# Fitting a minibinder to a TatD family deoxyribonuclease

A surface that mixes aromatic rings with charged groups poses a chemical problem: covering the rings excludes water, but burying a charge is costly unless a partner replaces that water. The site considered here, on a bacterial TatD family deoxyribonuclease, is such a surface, and the binder is a 69-residue chain of three helices and a tail. All structures and binding outcomes described here come from computation, not measurement.

Target sequence: MDKYTDEELVGVLETIERQRILTFGVSIDVPSFVRTEKIATRSEFVVPSFGVHPWEAPAYANAIDDLDGCVERSPMIGEIGLDYRFVEDERLYPAQRQVFERLLDLARDQDKIVSVHCTGAERDTADHLARSGIDRGIIHWYSGPLDILGQLIETGLMFSVGVEVLRSDHIRDVARAIPADRLLTETDNPGGLRWLTGETGYPALIGDILDELSDVRGVIRNELLATVRNNMTRLIENDAHLRPWLAKLDA

Starting binder: SEEEEFVKLVRKIRREVLEEYEKTGSFPEAVKRVMERYKEEMRRSKAVRIAFYKIWKIYGGGVFQPPLN

Here is the predicted structure of the unmutated complex.
């Protein structure tokens, strides 16, 4: 949510309200969360989510206790995790692990859903999750080995399939391997992705992702979307922290 | 390999976006500036479009859910 300009947000929030789209506004750092909280006051369907993305983790490793207030205010935690693929400097990896471990501990202790990034760090991520006892969350765009996917499936977490399904046989194998009751994906962003996916003269990537997932799994798009809705509903319907937003969807 | 080239592409775009983010304090402005540099490559290459979509979603897309009804 905080990645839209102030101008873009007017149309995005109008669409969210009109269509009653439950929206999880994940964050990458403290300023991102503060802005996302402010945006969430302008909508009944935007859930602010605090997280320190692994790309931002080095800024917080020496101030880790300062995160507690943001976590306490946040109904769910994300984006958090590890990235050893797109972060090339291995000297930054200890900072990622420190921040990730802290945020997992807080999420567990407060019984909050997590959204996890684990690119290039899949074994370490699985080890951290197993030690934490977290069993409600989303592995965001899993791209790692199938054996570690098998370990993560045993935790009870959901898996979203990312844009690389359009280019990678490995990601297609991942998409095939995720149990139907653990599969998530994203739908079209209200107004926000058009400049990236279609409005600027490019084909819409979201539609392509949904078509590829349908083909890989052997189901039509509407059946795929129904599966994803059911999985998301099971993830969140009894969550005490999300109840205020779920009550508004029912009203 | 094709995968190695894609990883190099994403790393390059990530660095450029982070540099613009440091200058502007605005992630959507940073992405738009870098996308303009790659405008022709985005028209010609699905891999370049996928790389930008990946950066956008990692940093800013949020998790949007289908309507629950």
């Amino acid at each position: 949510m905080d990645k839209y300009t102030d101008e873009e947000l007017v149309g995005v929030l109008e669409t969210i309200e009109r269509q009653r789209i439950l929206t999880f506004g994940v964050s990458i750092d403290v300023p991102s969360f503060v802005r996302t909280e402010k945006i969430a006051t302008r909508s009944e369907f935007v859930v602010p989510s605090f997280g320190v993305h692994p790309w931002e983790a080095p800024a917080y490793a020496n101030a880790i206790d300062d995160l507690d207030g943001c976590v306490e205010r946040s109904p769910m935690i994300g984006e958090i995790g590890l990235d050893y693929r797109f972060v090339e400097d291995e000297r930054l990896y200890p900072a990622q692990r420190q921040v990730f471990e802290r945020l997992l501990d807080l999420a567990r202790d407060q019984d909050k859903i997590v959204s996890v990034h684990c690119t290039g760090a899949e074994r370490d991520t699985a080890d951290h999750l197993a030690r934490s006892g977290i069993d409600r969350g989303i592995i965001h765009w899993y791209s790692g080995p199938l054996d570690i996917l098998g370990q993560l499936i045993e935790t009870g977490l959901m898996f979203s399939v990312g844009v690389e399904v359009l280019r990678s046989d490995h990601i297609r194998d991942v998409a095939r391997a995720i149990p139907a009751d653990r599969l998530l994906t994203e739908t079209d962003n209200p107004g926000g992705l058009r400049w990236l996916t279609g409005e600027t003269g490019y084909p819409a990537l979201i539609g392509d992702i949904l078509d590829e997932l349908s083909d890989v799994r052997g189901v039509i798009r509407n059946e795929l979307l129904a599966t994803v809705r059911n999985n998301m509903t099971r993830l969140i319907e009894n969550d005490a922290h999300l109840r205020p937003w779920l009550a508004k969807l029912d009203a | 390999s094709e995968e190695e080239e894609f990883v190099k592409l994403v790393r390059k775009i990530r660095r450029e976006v982070l540099e613009e983010y440091e200058k502007t304090g605005s992630f959507p402005e940073a992405v738009k500036r870098v996308m303009e540099r790659y405008k022709e490559e985005m028209r010609r290459s699905k891999a370049v479009r996928i790389a930008f979509y990946k950066i956008w979603k990692i940093y800013g897309g949020g998790v949007f859910q289908p309507p629950l009804n």

Each mutant is made from and compared with the template, the best design so far. Edited residues belong to the binder, and their partners are marked as the target's.

## Glu3 to Leu, Arg11 to Phe

Glu3 forms salt bridges with target Arg85 and Arg167, while Arg11 pairs with target Glu88 and hydrogen-bonds to the Arg85 backbone. Changing Glu3 to Leu and Arg11 to Phe is computed to be unfavorable. In a shifted pose, Leu3 rests against target Arg85, and Phe11 against target Trp55 and Phe86. This packing apparently cannot repay the lost polar bonds.

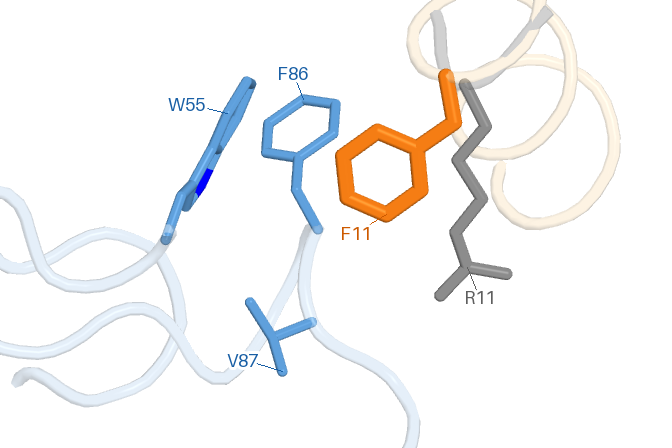
Arg11 to Phe near target Trp55 and Phe86, with the old binder overlaid on the new pose (old side chain gray, new orange, target residues blue). Here and below, any dashes link polar atoms that lie close in one sampled model; the discussion ignores those that don't recur across predictions.

## Met35 to Arg, Tyr53 to Lys, Pro66 to Val

Met35 touches target Trp195 and Leu196, Tyr53 lies in a patch including target Trp141, Val163 and Leu205, and Pro66 has no regular partner. The triple mutant is computed to be strongly unfavorable, and no reliable pose emerges. Placing charges against nonpolar surfaces is a plausible cause.

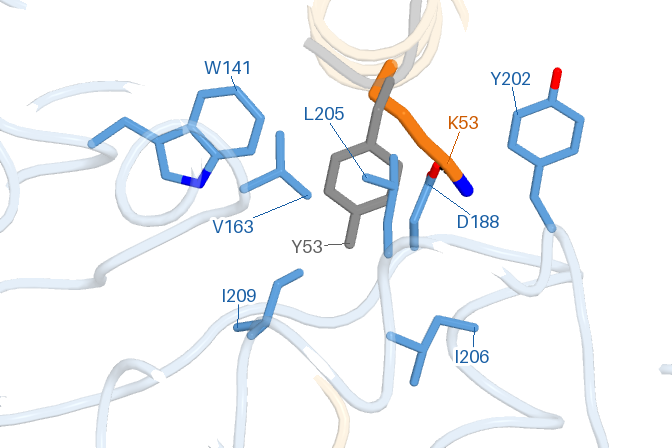
Tyr53 to Lys among target Trp141, Val163 and Leu205.

## Tyr53 to Arg, Ile58 to Gln, Phe64 to Lys

Tyr53 occupies the same patch, Ile58 meets target Trp55 and His117, and Phe64 makes no lasting contact. Replacing all three is computed to be strongly unfavorable. The binder cannot be placed with confidence, perhaps because helix 3 gives up hydrophobic packing.

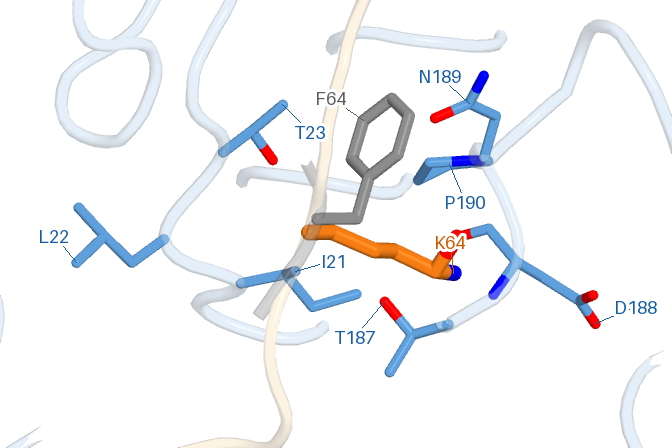
Phe64 to Lys, with target Ile21, Thr23 and Asn189.

## Lys54 to Gln

Lys54, on helix 3, lies against target Phe86 and Trp141 and pairs with target Glu164. Gln here is computed to be favorable, and this mutant becomes the template. Gln54 hydrogen-bonds to target Glu164 and touches target Trp141 and Val163. A neutral amide probably costs less to bury here than a charge.

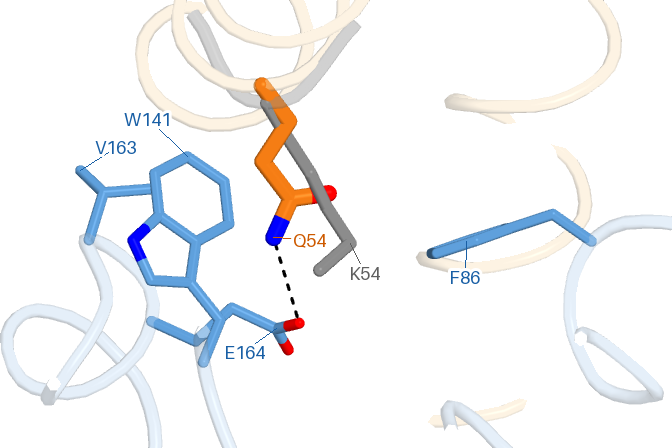
Lys54 to Gln among target Phe86, Trp141, Val163 and Glu164.

## Glu29 to Leu, Tyr53 to Arg

Glu29, on helix 2, has no consistent partner, whereas Tyr53 covers target Trp141, Val163, Leu205, Ile206 and Ile209. Together the edits are computed to be unfavorable. Leu29 only grazes the target. Arg53 gains a salt bridge to target Asp188 but leaves both isoleucines, suggesting that a ring fills this patch better.

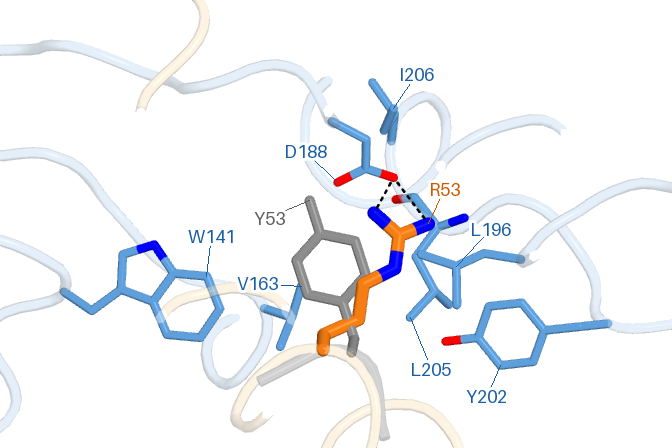
Tyr53 to Arg near target Trp141, Asp188 and Leu205.

## Gln54 to Met, Val63 to Pro, Gln65 to Lys

Gln54 hydrogen-bonds to target Glu164; in the tail, Val63 and Gln65 both touch target Thr23, among other residues. This combination is computed to be favorable, and all three edits enter the template. Met54 fits among target Phe86, Trp141, Val163 and Glu164. Pro63 has no settled contact, and Lys65 retains a backbone hydrogen bond to target Thr187. Flexible, nonpolar methionine plausibly suits its aromatic neighbors, but no edit can be credited alone.

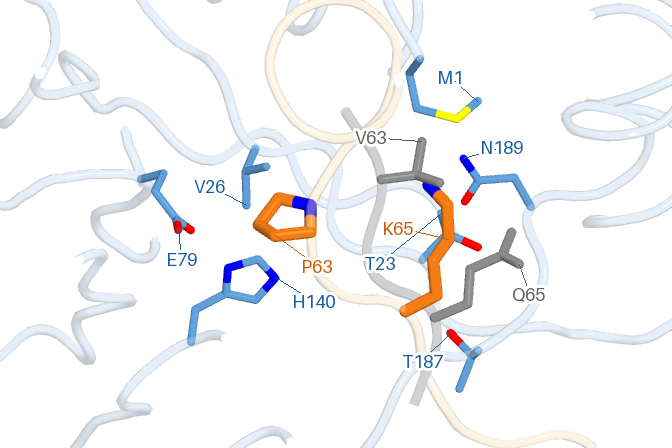
Gln65 to Lys and Val63 to Pro, with target Met1, Thr23 and Thr187.

## Val31 to Ala, Arg43 to Gly

Neither Val31 nor Arg43 consistently reaches the target in the template. Shortening both is computed to be unfavorable. Ala31 now touches target Leu193, while Gly43 remains free. These contacts explain little, though glycine may weaken helix 2.

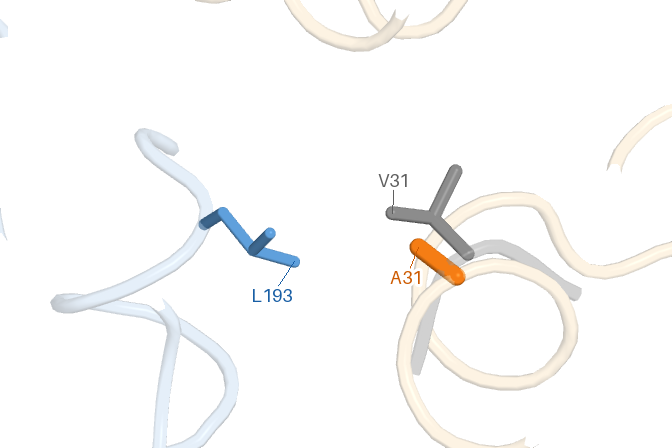
Val31 to Ala beside target Leu193, with the old binder overlaid on the new pose.

## Phe6 to Leu, Arg11 to Lys, Met54 to Lys

Phe6 leans on target Arg167, Arg11 engages target Arg85, Phe86 and Glu88, and Met54 adjoins target Phe86 and Trp141. The mutant is computed to be strongly unfavorable. With no dependable pose, the cause is uncertain, although restoring a charge at position 54 may contribute.

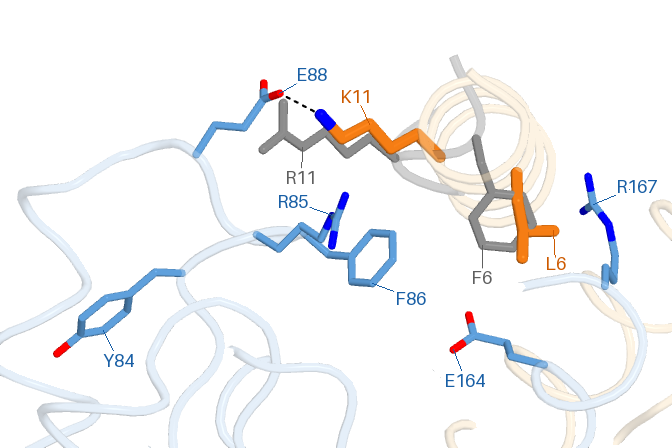
Arg11 to Lys and Phe6 to Leu, with target Arg85, Glu88 and Arg167.

## Phe6 to Leu, Asn69 to Val

Phe6 contacts target Arg167, and the terminal Asn69 brushes target Gln19 and Arg20. Exchanging both is computed to be strongly unfavorable. Val69 stays peripheral, while Leu6 scarcely reaches target Arg167, which also loses its salt bridge to binder Glu3. A flat ring may support that arginine better than a branched chain does.

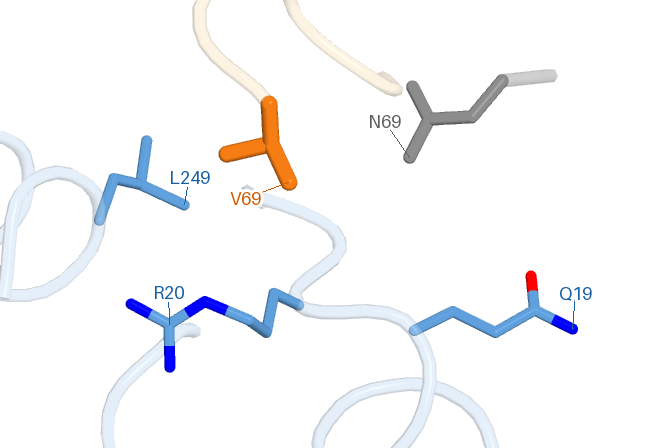
Asn69 to Val near target Gln19 and Arg20, with the old binder overlaid on the new pose.

## Glu3 to Gln, Arg11 to Phe

Glu3 pairs with target Arg85 and Arg167, and Arg11 with target Glu88. Removing both charges is computed to be strongly unfavorable. Gln3 hydrogen-bonds to target Arg85, and Phe11 again finds target Trp55 and Phe86. Helix 1 seems to rely on complementary charges.

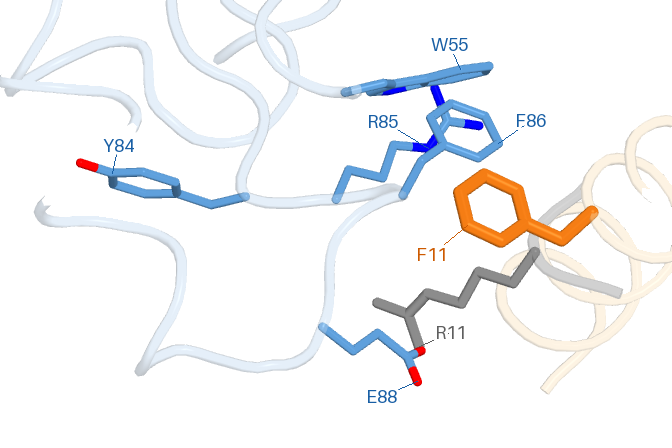
Arg11 to Phe, with target Trp55, Phe86 and Glu88.

## Phe64 to Met

In this template, Phe64 nestles against target Phe24, Ile138 and Met232. The edit to Met is computed to be unfavorable. Met64 keeps only target Phe24, adding a backbone hydrogen bond to it. Reduced nonpolar contact may be responsible, although helix 1 also loses bonds to target Arg167.

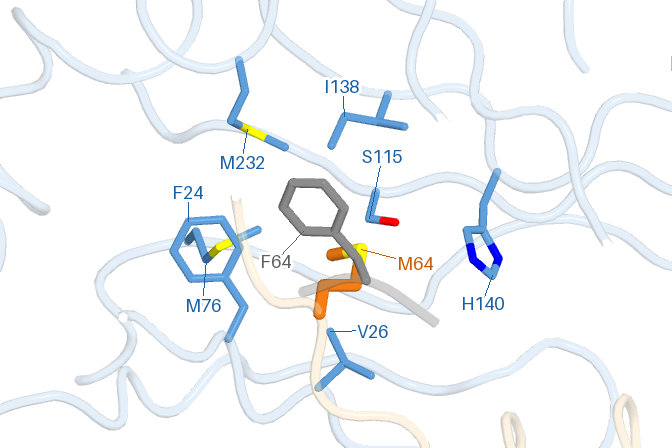
Phe64 to Met, with target Phe24, Ile138 and Met232.

## Arg15 to Gln

Arg15, on helix 1, only skims target Glu88. Gln in its place is computed to be unfavorable. The pose moves, and Gln15 finds no stable partner. So slight a contact hardly explains the result, though longer-range charge attraction might.

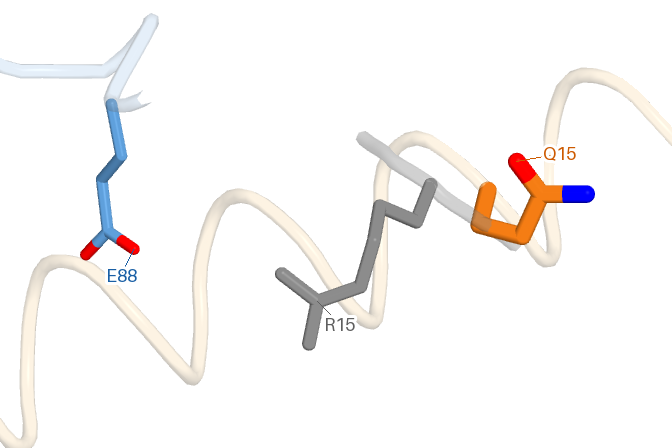
Arg15 to Gln, with target Glu88.

## Glu3 to Arg, Arg14 to Ile, Pro66 to Ala

Glu3 bridges target Arg85 and Arg167, Arg14 hydrogen-bonds to the backbone of target Trp55, and Pro66 lies along target Leu22, Thr23 and Phe24. These edits together are computed to be strongly unfavorable. Ile14 and Ala66 find nonpolar contacts, while Arg3 pairs with target Glu164 but sits near the positive target Arg85. Repulsion there is one possible cause.

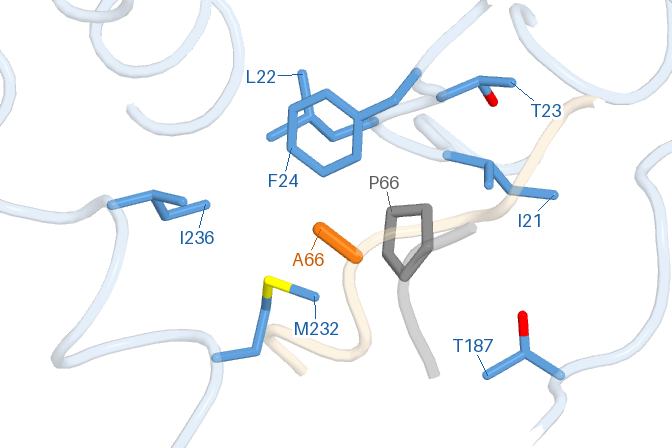
Pro66 to Ala near target Leu22, Phe24 and Met232.

## Tyr21 to Lys, Lys57 to Arg

Tyr21 has no persistent contact; Lys57, on helix 3, rests on target Trp141 and pairs with target Glu186. The double mutant is computed to be favorable and becomes the template. Lys21 also lacks a partner. Arg57 keeps the old interactions, touches target Gly198 and hydrogen-bonds to the backbone of target Thr197. Its broad guanidinium group may explain the gain, though neither edit is tested alone.

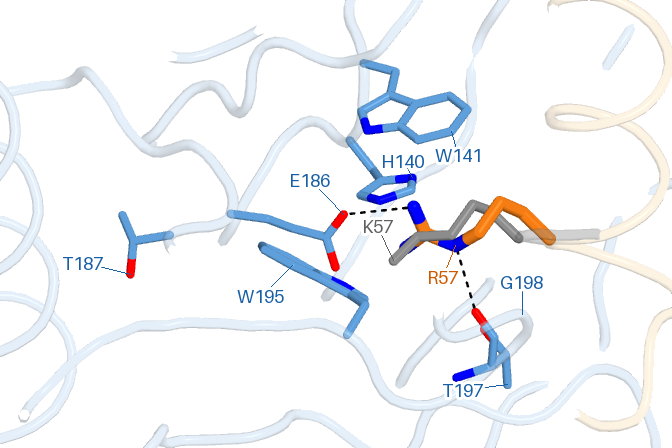
Lys57 to Arg among target Trp141, Glu186, Thr197 and Gly198.

## Glu2 to Trp, Ile58 to Glu, Pro63 to Thr

Glu2 grazes target Arg167, Ile58 contacts target His53 and Trp55, and Pro63 now lies against target Tyr4, Glu8 and Val12. Changing all three is computed to be unfavorable. In an altered pose, Trp2 leans on target Arg167, and Thr63 makes a backbone hydrogen bond with target Phe24. Glu58 hydrogen-bonds to target His53 and His117 but approaches target Glu79, whose like charge may outweigh those bonds.

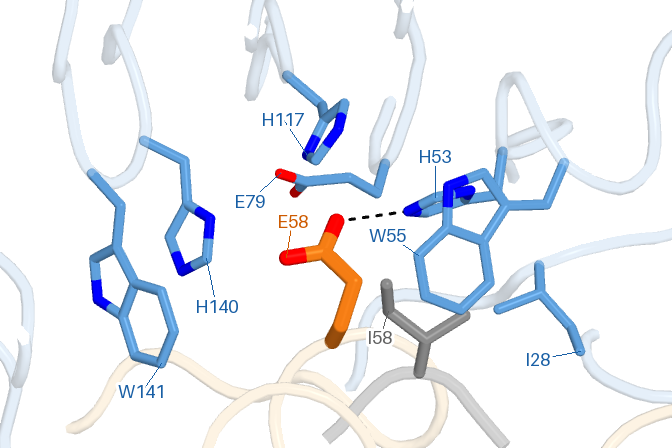
Ile58 to Glu near target His53, Glu79 and His117.

## Ile55 to Tyr

Ile55, on helix 3, sits against target Trp55. Tyr at this position is computed to be strongly unfavorable. It touches the same tryptophan, but the binder moves and loses contacts with target Glu56 and Leu166. The ring may be too bulky for the space.

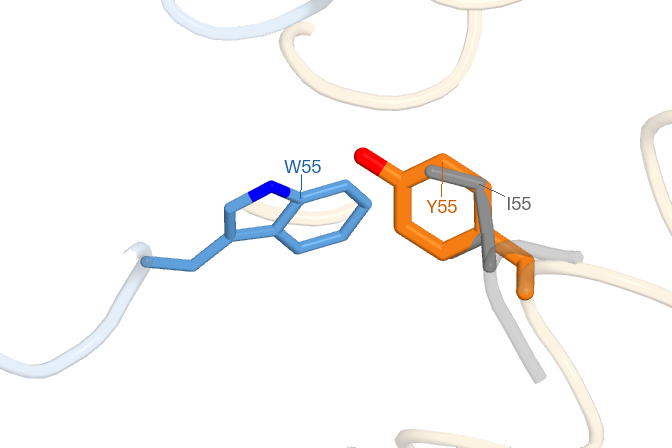
Ile55 to Tyr beside target Trp55.

## Arg11 to Lys

Arg11 lies across target Phe86, pairs with target Glu88 and hydrogen-bonds to the backbone of target Arg85. The edit to Lys is computed to be strongly unfavorable. The pose changes, and Lys11 keeps the packing but neither polar bond. Positive charge alone seems insufficient; arginine can donate hydrogen bonds across a wider span.

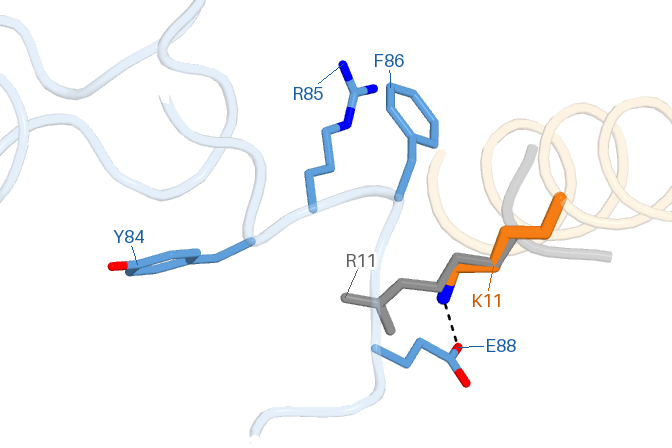
Arg11 to Lys near target Arg85, Phe86 and Glu88.

## The resulting binder

The best design carries Tyr21 to Lys, Lys54 to Met (by way of Gln), Lys57 to Arg, Val63 to Pro and Gln65 to Lys. It is computed to be far more favorable than the start, and its interface is predicted with confidence.

Final sequence: SEEEEFVKLVRKIRREVLEEKEKTGSFPEAVKRVMERYKEEMRRSKAVRIAFYMIWRIYGGGPFKPPLN

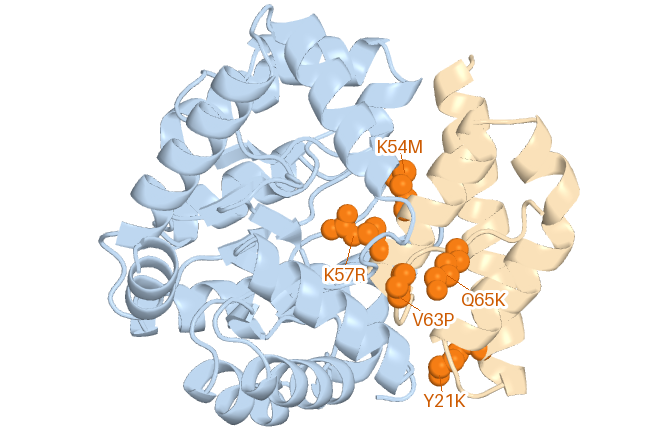
The whole final complex, with the target pale blue, the binder pale orange and side chains that differ from the start as orange spheres.

## What the target wants

On binder helix 1, the predictions favor matched polar groups: Glu3 facing target Arg85 and Arg167, and specifically arginine at position 11, linking target Glu88 to the Arg85 backbone. They also favor keeping Arg15 and, less certainly, the ring of Phe6.

On helix 3, they favor Tyr53 on the patch around target Val163, a neutral residue at 54, and compact, nonpolar Ile55 and Ile58 against target Trp55. Arg57 supplies a partner for target Glu186. In the tail, Phe64 is preferred to Met, but the tail's modelled location varies, making its contacts a weaker guide.

The predictions disfavor added bulk at 55, charges at 53, 54 or 58, and trading the salt bridges of helix 1 for nonpolar contact. The preferences at 3, 6, 53, 57 and 58 rest on combined edits and remain tentative.